# Amino acid replacements in a minibinder against the ferric uptake regulator

The target was a ferric uptake regulator of the Fur family, a group of metal-sensing bacterial transcription factors. Its binding site consisted mainly of helices, with neighbouring loops and a short stretch of strand.

Target sequence: MAQRRNTAQRASILQALEGTDEFLSAQELHTALRGSGSSIGLATVYRALQDMAGGGDLDTVRTPSGEVLYRQCAQPRHHHHLVCRVCGRTQEVEAPSVERWARTVAAEFGYSDINHEVELFGVCPACAAPRVEANTG

Starting sequence of the 94-residue binder: SPPILSEGEKEAAIAELSRNLWRFVDEQARRYARTYPRARSEEAQLEVLERAERIMDEILEIILSDPNITQEDIERFLEESFDRINELLREVFQ

The predicted pose of the binder on its target:
């Protein structure tokens, strides 16, 4: 329940950001969400924005007074994969630190429209686990 | 006397206050779940989240409506909010 509520809140915030290239405050986003019929509270908007920005999912700017403004990332979010090299099973993973690093490097060297892919190759639990009929735990 | 926060400084303080309060709720909820079966209930967790949100929204509204808020006021609101959230957690999870 709590995780499903958080996912829906993230989706609502991203949808509210989708229609503009402007940087918006949490209060502006809260007002927009309320205007579209959401019952989301302002404290929850702050929580969701801070989680997404901390994970590298949003562009942020900080004003001289310390206020943080938010915008949807300029590039499509890329998925990262964990791949079993034995069976080929693939699992989507999030890599917010890698996303943030990539954007920092792009900005430092003045590149635009950057793209990256990160894949981790290993052995999944099913392929690594010994097959035993009973566990003597 | 402590200086009155500008609108931008007030926004930054509110963002930090919200971050600290939600971190506190999350940390305490995990601690309660180790001891009290009710804290593992989805229904109880939802009740805590909803009531914590109302506590926080009430305080944010007070701060936003007051043109004379100082950093000391923000710190006082934070401590009061911790106390209210602790009481909420005990009421719902214990």

The site centred on the target's Gly41 to Gln50, with Arg5, Gln27 and Ser65 to Glu67 around it, and the binder met it with helices 1 and 2. All structures and effects described here were computed, so each verdict came from a prediction and none from an experiment. Each mutant was made from, and compared with, the parent sequence, meaning the best design up to that point.

1. The first mutant carried phenylalanine in place of Glu11 and tyrosine in place of Glu42. In helix 1, Glu11 had hydrogen bonded to the target's Gln27 and Tyr46 while lying against the like-charged Glu67. In helix 2, Glu42 had only grazed the target's Met1. Predicted binding was far weaker, and the binder could not be placed reliably. Losing the polar contacts of Glu11 may have mattered, but the two replacements could not be judged separately.

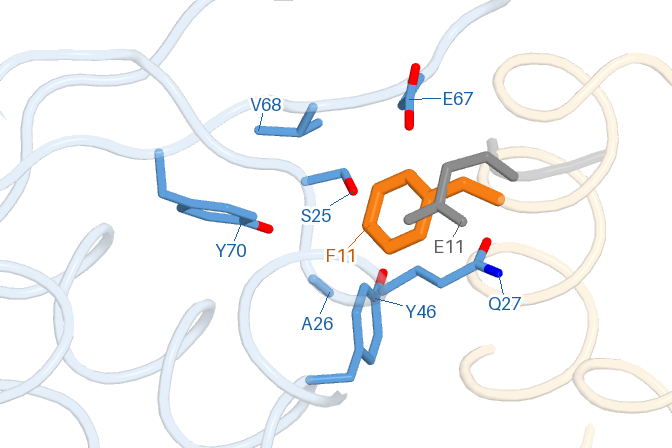
Phenylalanine (orange) in place of the binder's Glu11 (gray), with target residues in blue, including Gln27, Tyr46 and Glu67. In every panel, a dashed line is a polar contact in that particular model; the description keeps to bonds found in a majority of the models.

2. Glutamine was put in place of Asp26, and threonine in place of Glu53. Asp26, in helix 1, had formed a salt bridge with the target's Arg47. Glu53, in helix 2, had paired with the target's Arg5 and hydrogen bonded to Thr44 and the Gly41 backbone. The combination was predicted to be strongly deleterious. No dependable complex emerged, plausibly because neutral side chains could not balance the positive charge of the arginines.

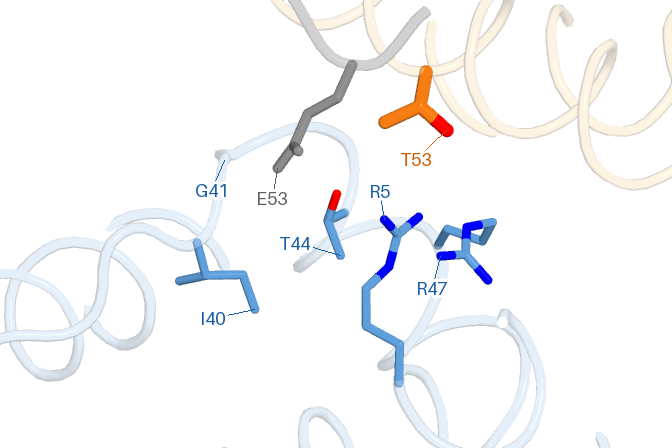
Threonine in place of the binder's Glu53, near the target's Arg5, Gly41, Thr44 and Arg47.

3. This mutant had valine in place of Glu11, the neighbour of the target's Gln27, Tyr46 and Glu67, and methionine in place of the peripheral Glu42. Predicted affinity decreased sharply, and the binder's position was uncertain. Like phenylalanine, valine has no side-chain group for hydrogen bonding, which suggested that position 11 needed a polar residue. However, Glu42 had changed both times and could have shared the blame.

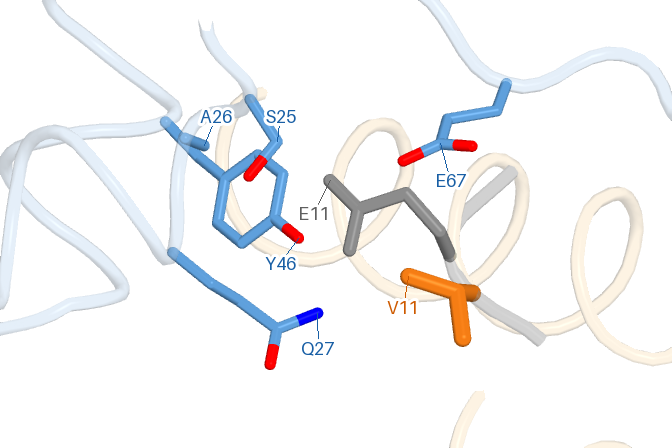
Valine in place of the binder's Glu11, overlaid on the parent's pose beside the target's Gln27, Tyr46 and Glu67.

4. Helix 2 received glutamate in place of Leu49 and alanine in place of Glu61. Leu49 had brushed the target's Ala2, Arg5 and Arg47, whereas Glu61 had made no consistent contact. The modelled interface improved greatly, and this mutant became the parent sequence. Glu49 formed a salt bridge with the target's Arg5, while Ala61 stayed out of the interface. The likely explanation was that an acid suited a spot flanked by arginines better than a loosely fitting hydrocarbon did.

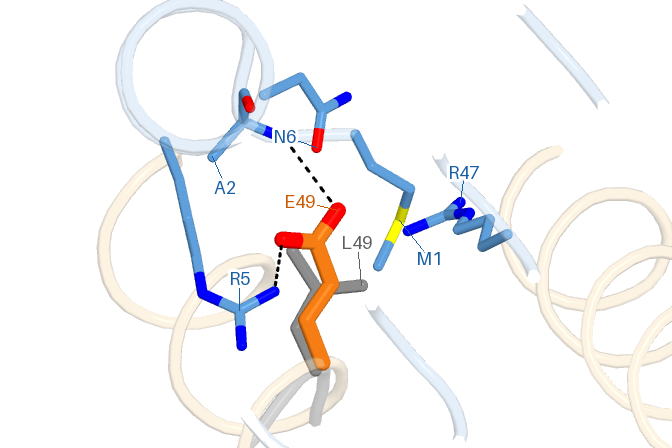
Glutamate in place of the binder's Leu49, with the target's Ala2, Arg5 and Arg47.

5. Next came lysine in place of Ala29 and leucine in place of Glu49. Ala29, in helix 1, had no regular partner on the target, and Glu49 had been paired with the target's Arg5. These replacements were predicted to weaken binding and were dropped. Lys29 found no partner either, and Leu49 merely skimmed the target's Ala2 and Arg47. Since Ala61 was still present, this reversal supported a role for the Glu49 salt bridge, although the lysine may also have had an effect.

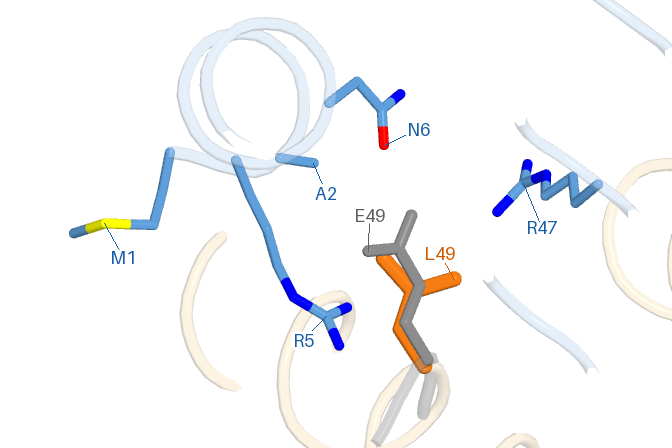
Leucine in place of the binder's Glu49, with the target's Ala2, Arg5 and Arg47.

6. Glutamine in place of Trp22 was combined with phenylalanine in place of Asp57. From helix 1, Trp22 had rested on the target's Arg47 and hydrogen bonded to the Ala43 backbone. From helix 2, Asp57 had touched the target's Gly41 and hydrogen bonded to the backbone of Leu42 and Ala43. Predicted binding was much weaker, with no trustworthy arrangement of the two chains. Aspartate can cap the exposed backbone NH groups at the start of a helix, and phenylalanine cannot, so a lost cap may have added to the loss of the tryptophan ring.

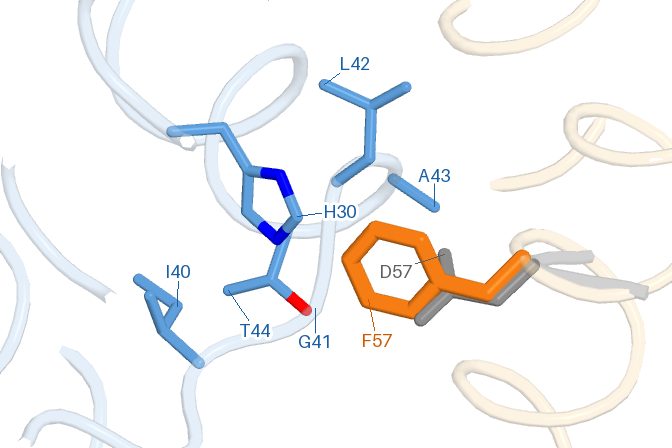
Phenylalanine in place of the binder's Asp57, overlaid on the parent's pose beside the target's Gly41, Leu42 and Ala43.

7. The binder was given proline in place of Asp26 and glycine in place of Asp57. The former aspartate had paired with the target's Arg47, and the latter had held the backbone of its Leu42 and Ala43. The modelled interface deteriorated severely. Pro26 made no lasting contact, and Gly57 hardly reached Ala43. The binder's Trp22 and Glu53 lost their hydrogen bonds to the target backbone, and Glu53 its salt bridge with Arg5. The binder's Ser18 gained a hydrogen bond to the target's Gln50, but Arg19 came near the target's like-charged Arg62. Proline and glycine both tend to destabilize helices, which may explain why the disturbance spread.

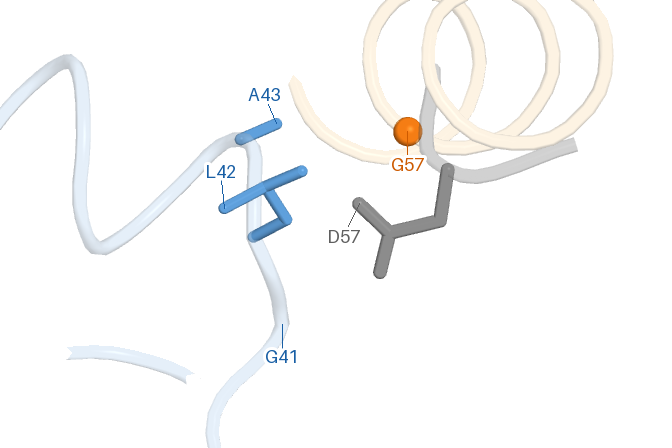
Glycine in place of the binder's Asp57, facing the target's Gly41, Leu42 and Ala43.

8. Another mutant had glutamine in place of Trp22 and lysine in place of Gln45. Trp22 had engaged the target's Ala43 and Arg47, while Gln45, in helix 2, had only marginal contact with its Ala2. Predicted affinity decreased steeply, and no reliable binding mode was found. Because Asp57 was intact here, suspicion fell on the loss of tryptophan, whose broad ring glutamine cannot imitate. An added positive charge near the target's arginine-bearing N-terminus could also have contributed.

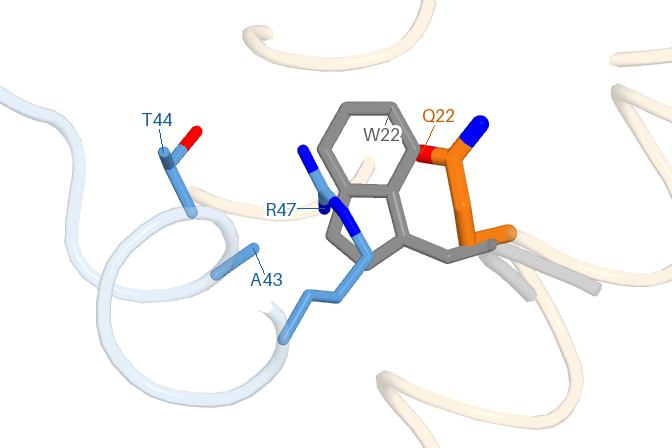
Glutamine in place of the binder's Trp22, with the target's Ala43, Thr44 and Arg47.

9. Three replacements came together: methionine in place of Ala12, leucine in place of Glu49 and serine in place of Leu64. Ala12, in helix 1, had sat against the target's Gly66. In helix 2, Glu49 had paired with the target's Arg5, and Leu64 had leaned on its Gln27. The set was predicted to be deleterious. The binder adopted a different pose, with Leu49 against the target's Arg47 and neither Met12 nor Ser64 in steady contact. The missing salt bridge was again a plausible cause, though altered packing at the other two positions could not be excluded.

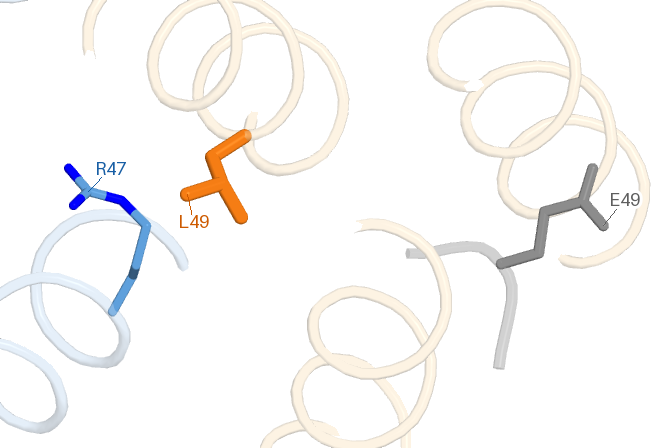
Leucine in place of the binder's Glu49 near the target's Arg47, with the parent overlaid on the mutant's pose.

10. This mutant contained glycine in place of Ser18, leucine in place of Glu53 and isoleucine in place of Leu64. Ser18, in helix 1, had hydrogen bonded to the target's Ala43 backbone and touched Tyr46. Glu53 had engaged the target's Arg5, Gly41 and Thr44, and Leu64 its Gln27. Predicted binding was weaker. In a shifted pose, Gly18 lost contact, Leu53 lay against Ala43, and Ile64 still met Gln27. The binder also lost the Trp22 hydrogen bond, the Asp26 salt bridge and the Met56 contact with the target's Ala43. The polar contacts of Glu53 may therefore have helped to align the whole interface.

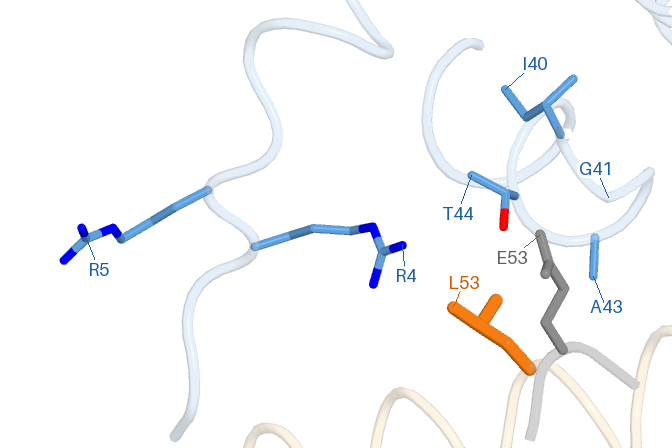
Leucine in place of the binder's Glu53, among the target's Arg5, Gly41, Ala43 and Thr44.

11. Lysine in place of Glu53 was tested with proline in place of Leu64. The glutamate had bonded to the target's Arg5, Gly41 and Thr44, and the leucine had rested against its Gln27. Together they were predicted to weaken binding greatly, and the complex could not be modelled with confidence. Lysine probably faced repulsion from Arg5, and proline may have distorted helix 2.

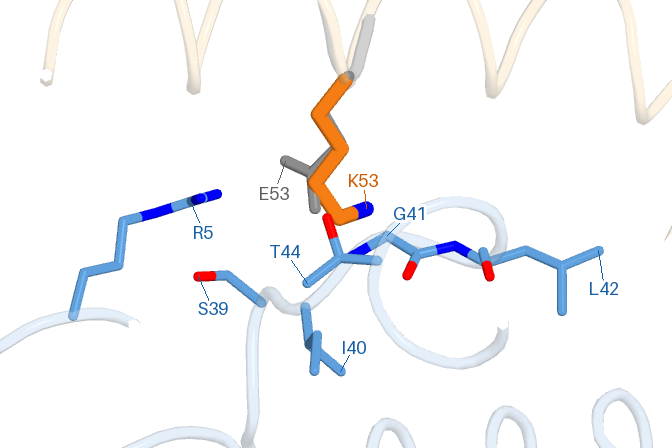
Lysine in place of the binder's Glu53, overlaid on the parent's pose beside the target's Arg5, Gly41 and Thr44.

12. The same positions then received leucine in place of Glu53, the partner of the target's Arg5, Gly41 and Thr44, and phenylalanine in place of Leu64, the neighbour of its Gln27. The modelled interface deteriorated. Leu53 touched the target's Ala43, and Phe64 reached both Gln27 and Leu42, but the binder lost the Trp22 hydrogen bond and the salt bridges of Asp26 and Glu49. Both mutants with Leu53 thus lost bonds at Trp22 and Asp26, suggesting that nonpolar packing there could not substitute for the glutamate's network.

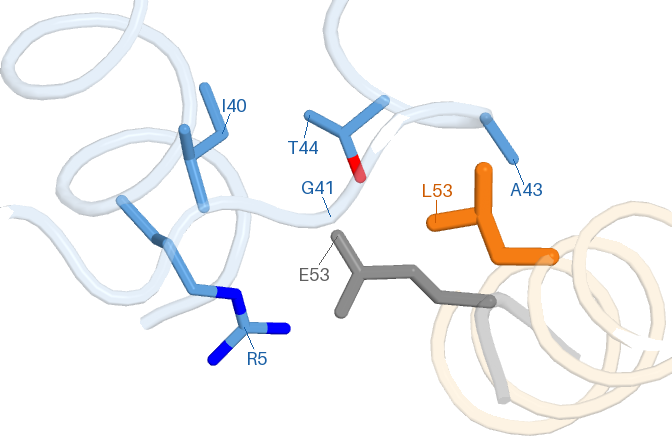
Leucine in place of the binder's Glu53, with the target's Arg5, Gly41, Ala43 and Thr44.

13. Valine was introduced in place of Ser18 and also in place of Ile74. Ser18 had hydrogen bonded to the target's Ala43 backbone and touched Tyr46, while Ile74, in helix 3, lay outside the interface. Predicted affinity increased, and both replacements entered the parent sequence. Val18 nestled against Ala43 and Tyr46. A methyl group and an aromatic ring offer a largely nonpolar surface, so covering it was probably worth more than the serine's hydrogen bond. Glycine, tried earlier, had supplied neither interaction. An indirect contribution from Val74 remained possible.

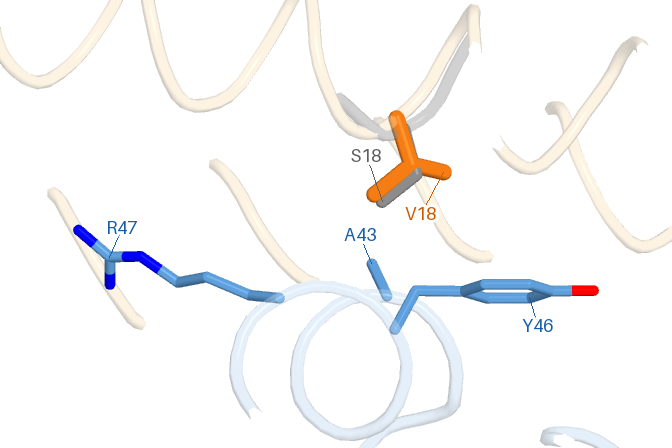
Valine in place of the binder's Ser18, with the target's Ala43, Tyr46 and Arg47.

14. The next mutant had tyrosine in place of Asp26, tyrosine in place of Leu46 and glutamine in place of Met56. Asp26 had paired with the target's Arg47, while Leu46 and Met56, in helix 2, had lain against its Arg5 and Ala43, respectively. The replacements were predicted to be highly deleterious and left no credible docking geometry. A lost salt bridge, crowding by the aromatic rings or a polar group against Ala43 could each have been responsible.

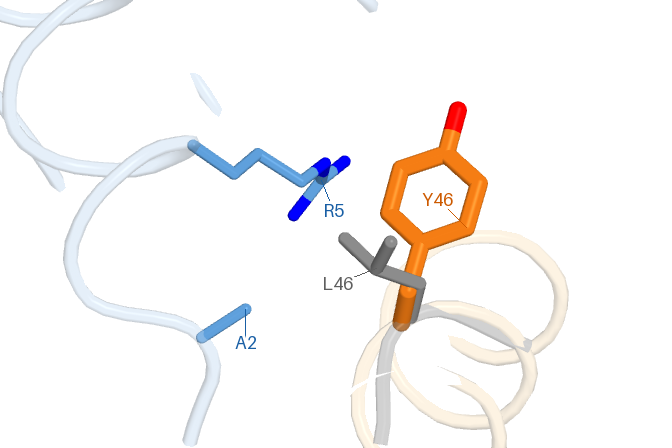
Tyrosine in place of the binder's Leu46, overlaid on the parent's pose beside the target's Ala2 and Arg5.

15. Arginine in place of Glu11 was accompanied by methionine in place of Leu17 and alanine in place of Ile59. In this parent, Glu11 had hydrogen bonded to the target's Tyr46 and still lay against its Glu67. Leu17, in helix 1, and Ile59, in helix 2, had no persistent target contacts. Predicted binding was stronger, and all three replacements were carried forward. Arg11 formed a salt bridge with Glu67 and a hydrogen bond to the target's Gln27, while the binder's Gly8 and Glu9 gained contacts with the target's Ser65. Met17 and Ala59 stayed out of contact, so turning charge repulsion into attraction was the likeliest cause. Unlike phenylalanine or valine, arginine also kept position 11 able to hydrogen bond.

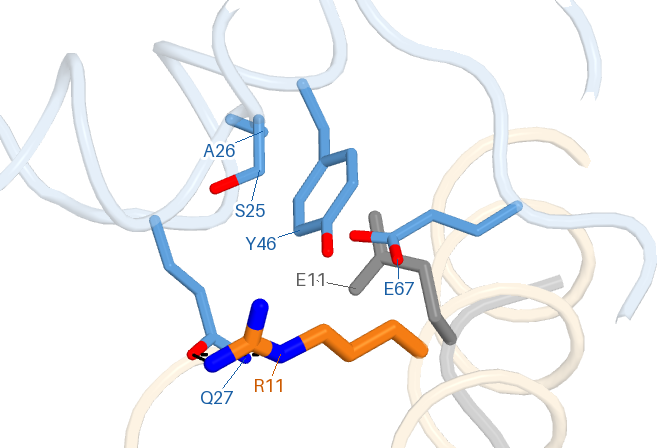
Arginine in place of the binder's Glu11, with the target's Gln27, Tyr46 and Glu67.

16. Histidine in place of Ser6 was combined with phenylalanine in place of Glu42 and glutamate in place of Met56. Ser6, in a loop, had no regular target contact, Glu42 had lightly touched the target's Ala2, and Met56 had covered its Ala43. Predicted affinity decreased greatly, and the binder's placement became unreliable. A charge against the nonpolar Ala43 may have been costly. Yet every mutant lacking Glu42 had fared badly, a pattern that its faint contacts did not explain.

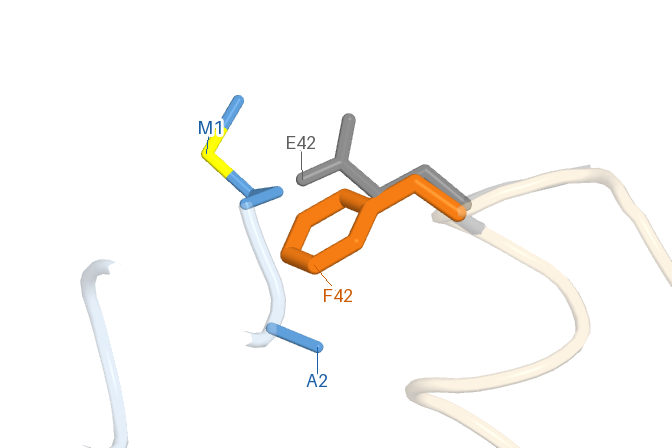
Phenylalanine in place of the binder's Glu42, overlaid on the parent's pose beside the target's Met1 and Ala2.

The best design was mutant 15, whose predicted binding was far stronger than that of the starting sequence and whose interface was modelled with confidence. It had acquired Arg11, Met17, Val18, Glu49, Ala59, Ala61 and Val74.

Final binder sequence: SPPILSEGEKRAAIAEMVRNLWRFVDEQARRYARTYPRARSEEAQLEVEERAERIMDEALAIILSDPNITQEDVERFLEESFDRINELLREVFQ

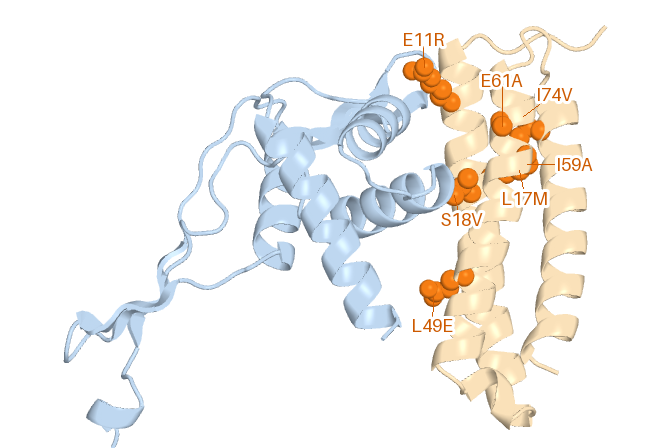
The whole final complex, with the target in pale blue, the binder in pale orange and the side chains that differ from the start as orange spheres.

Overall, the predictions favored a binder that complemented the target's charges, with acids at positions 26 and 49 facing the target's Arg47 and Arg5, and arginine at position 11 facing its Glu67 and Gln27. In the final model, Glu49 paired with both of those target arginines. The predictions also favored hydrogen bonds around the start of the target's central helix, from Glu53 to Gly41 and Thr44, from Asp57 to the backbone of Leu42 and Ala43, and from Trp22 to the Ala43 backbone, with the tryptophan resting on Arg47.

Nonpolar side chains completed the preferred interface. The binder's Ile14, Ala15 and Val18 lay against the target's Tyr46, its Val18, Met56 and Leu60 surrounded the target's Ala43, and its Leu46 and Leu64 met the target's Arg5 and Gln27, respectively. Because replacements always came in groups, these individual roles remained inferences. With that caution, the predictions argued against neutralizing or reversing the acids at binder positions 26, 49, 53 and 57, removing Trp22, making position 56 polar, placing hydrophobic residues at 11 and 42, or putting proline or glycine into the contacting helices.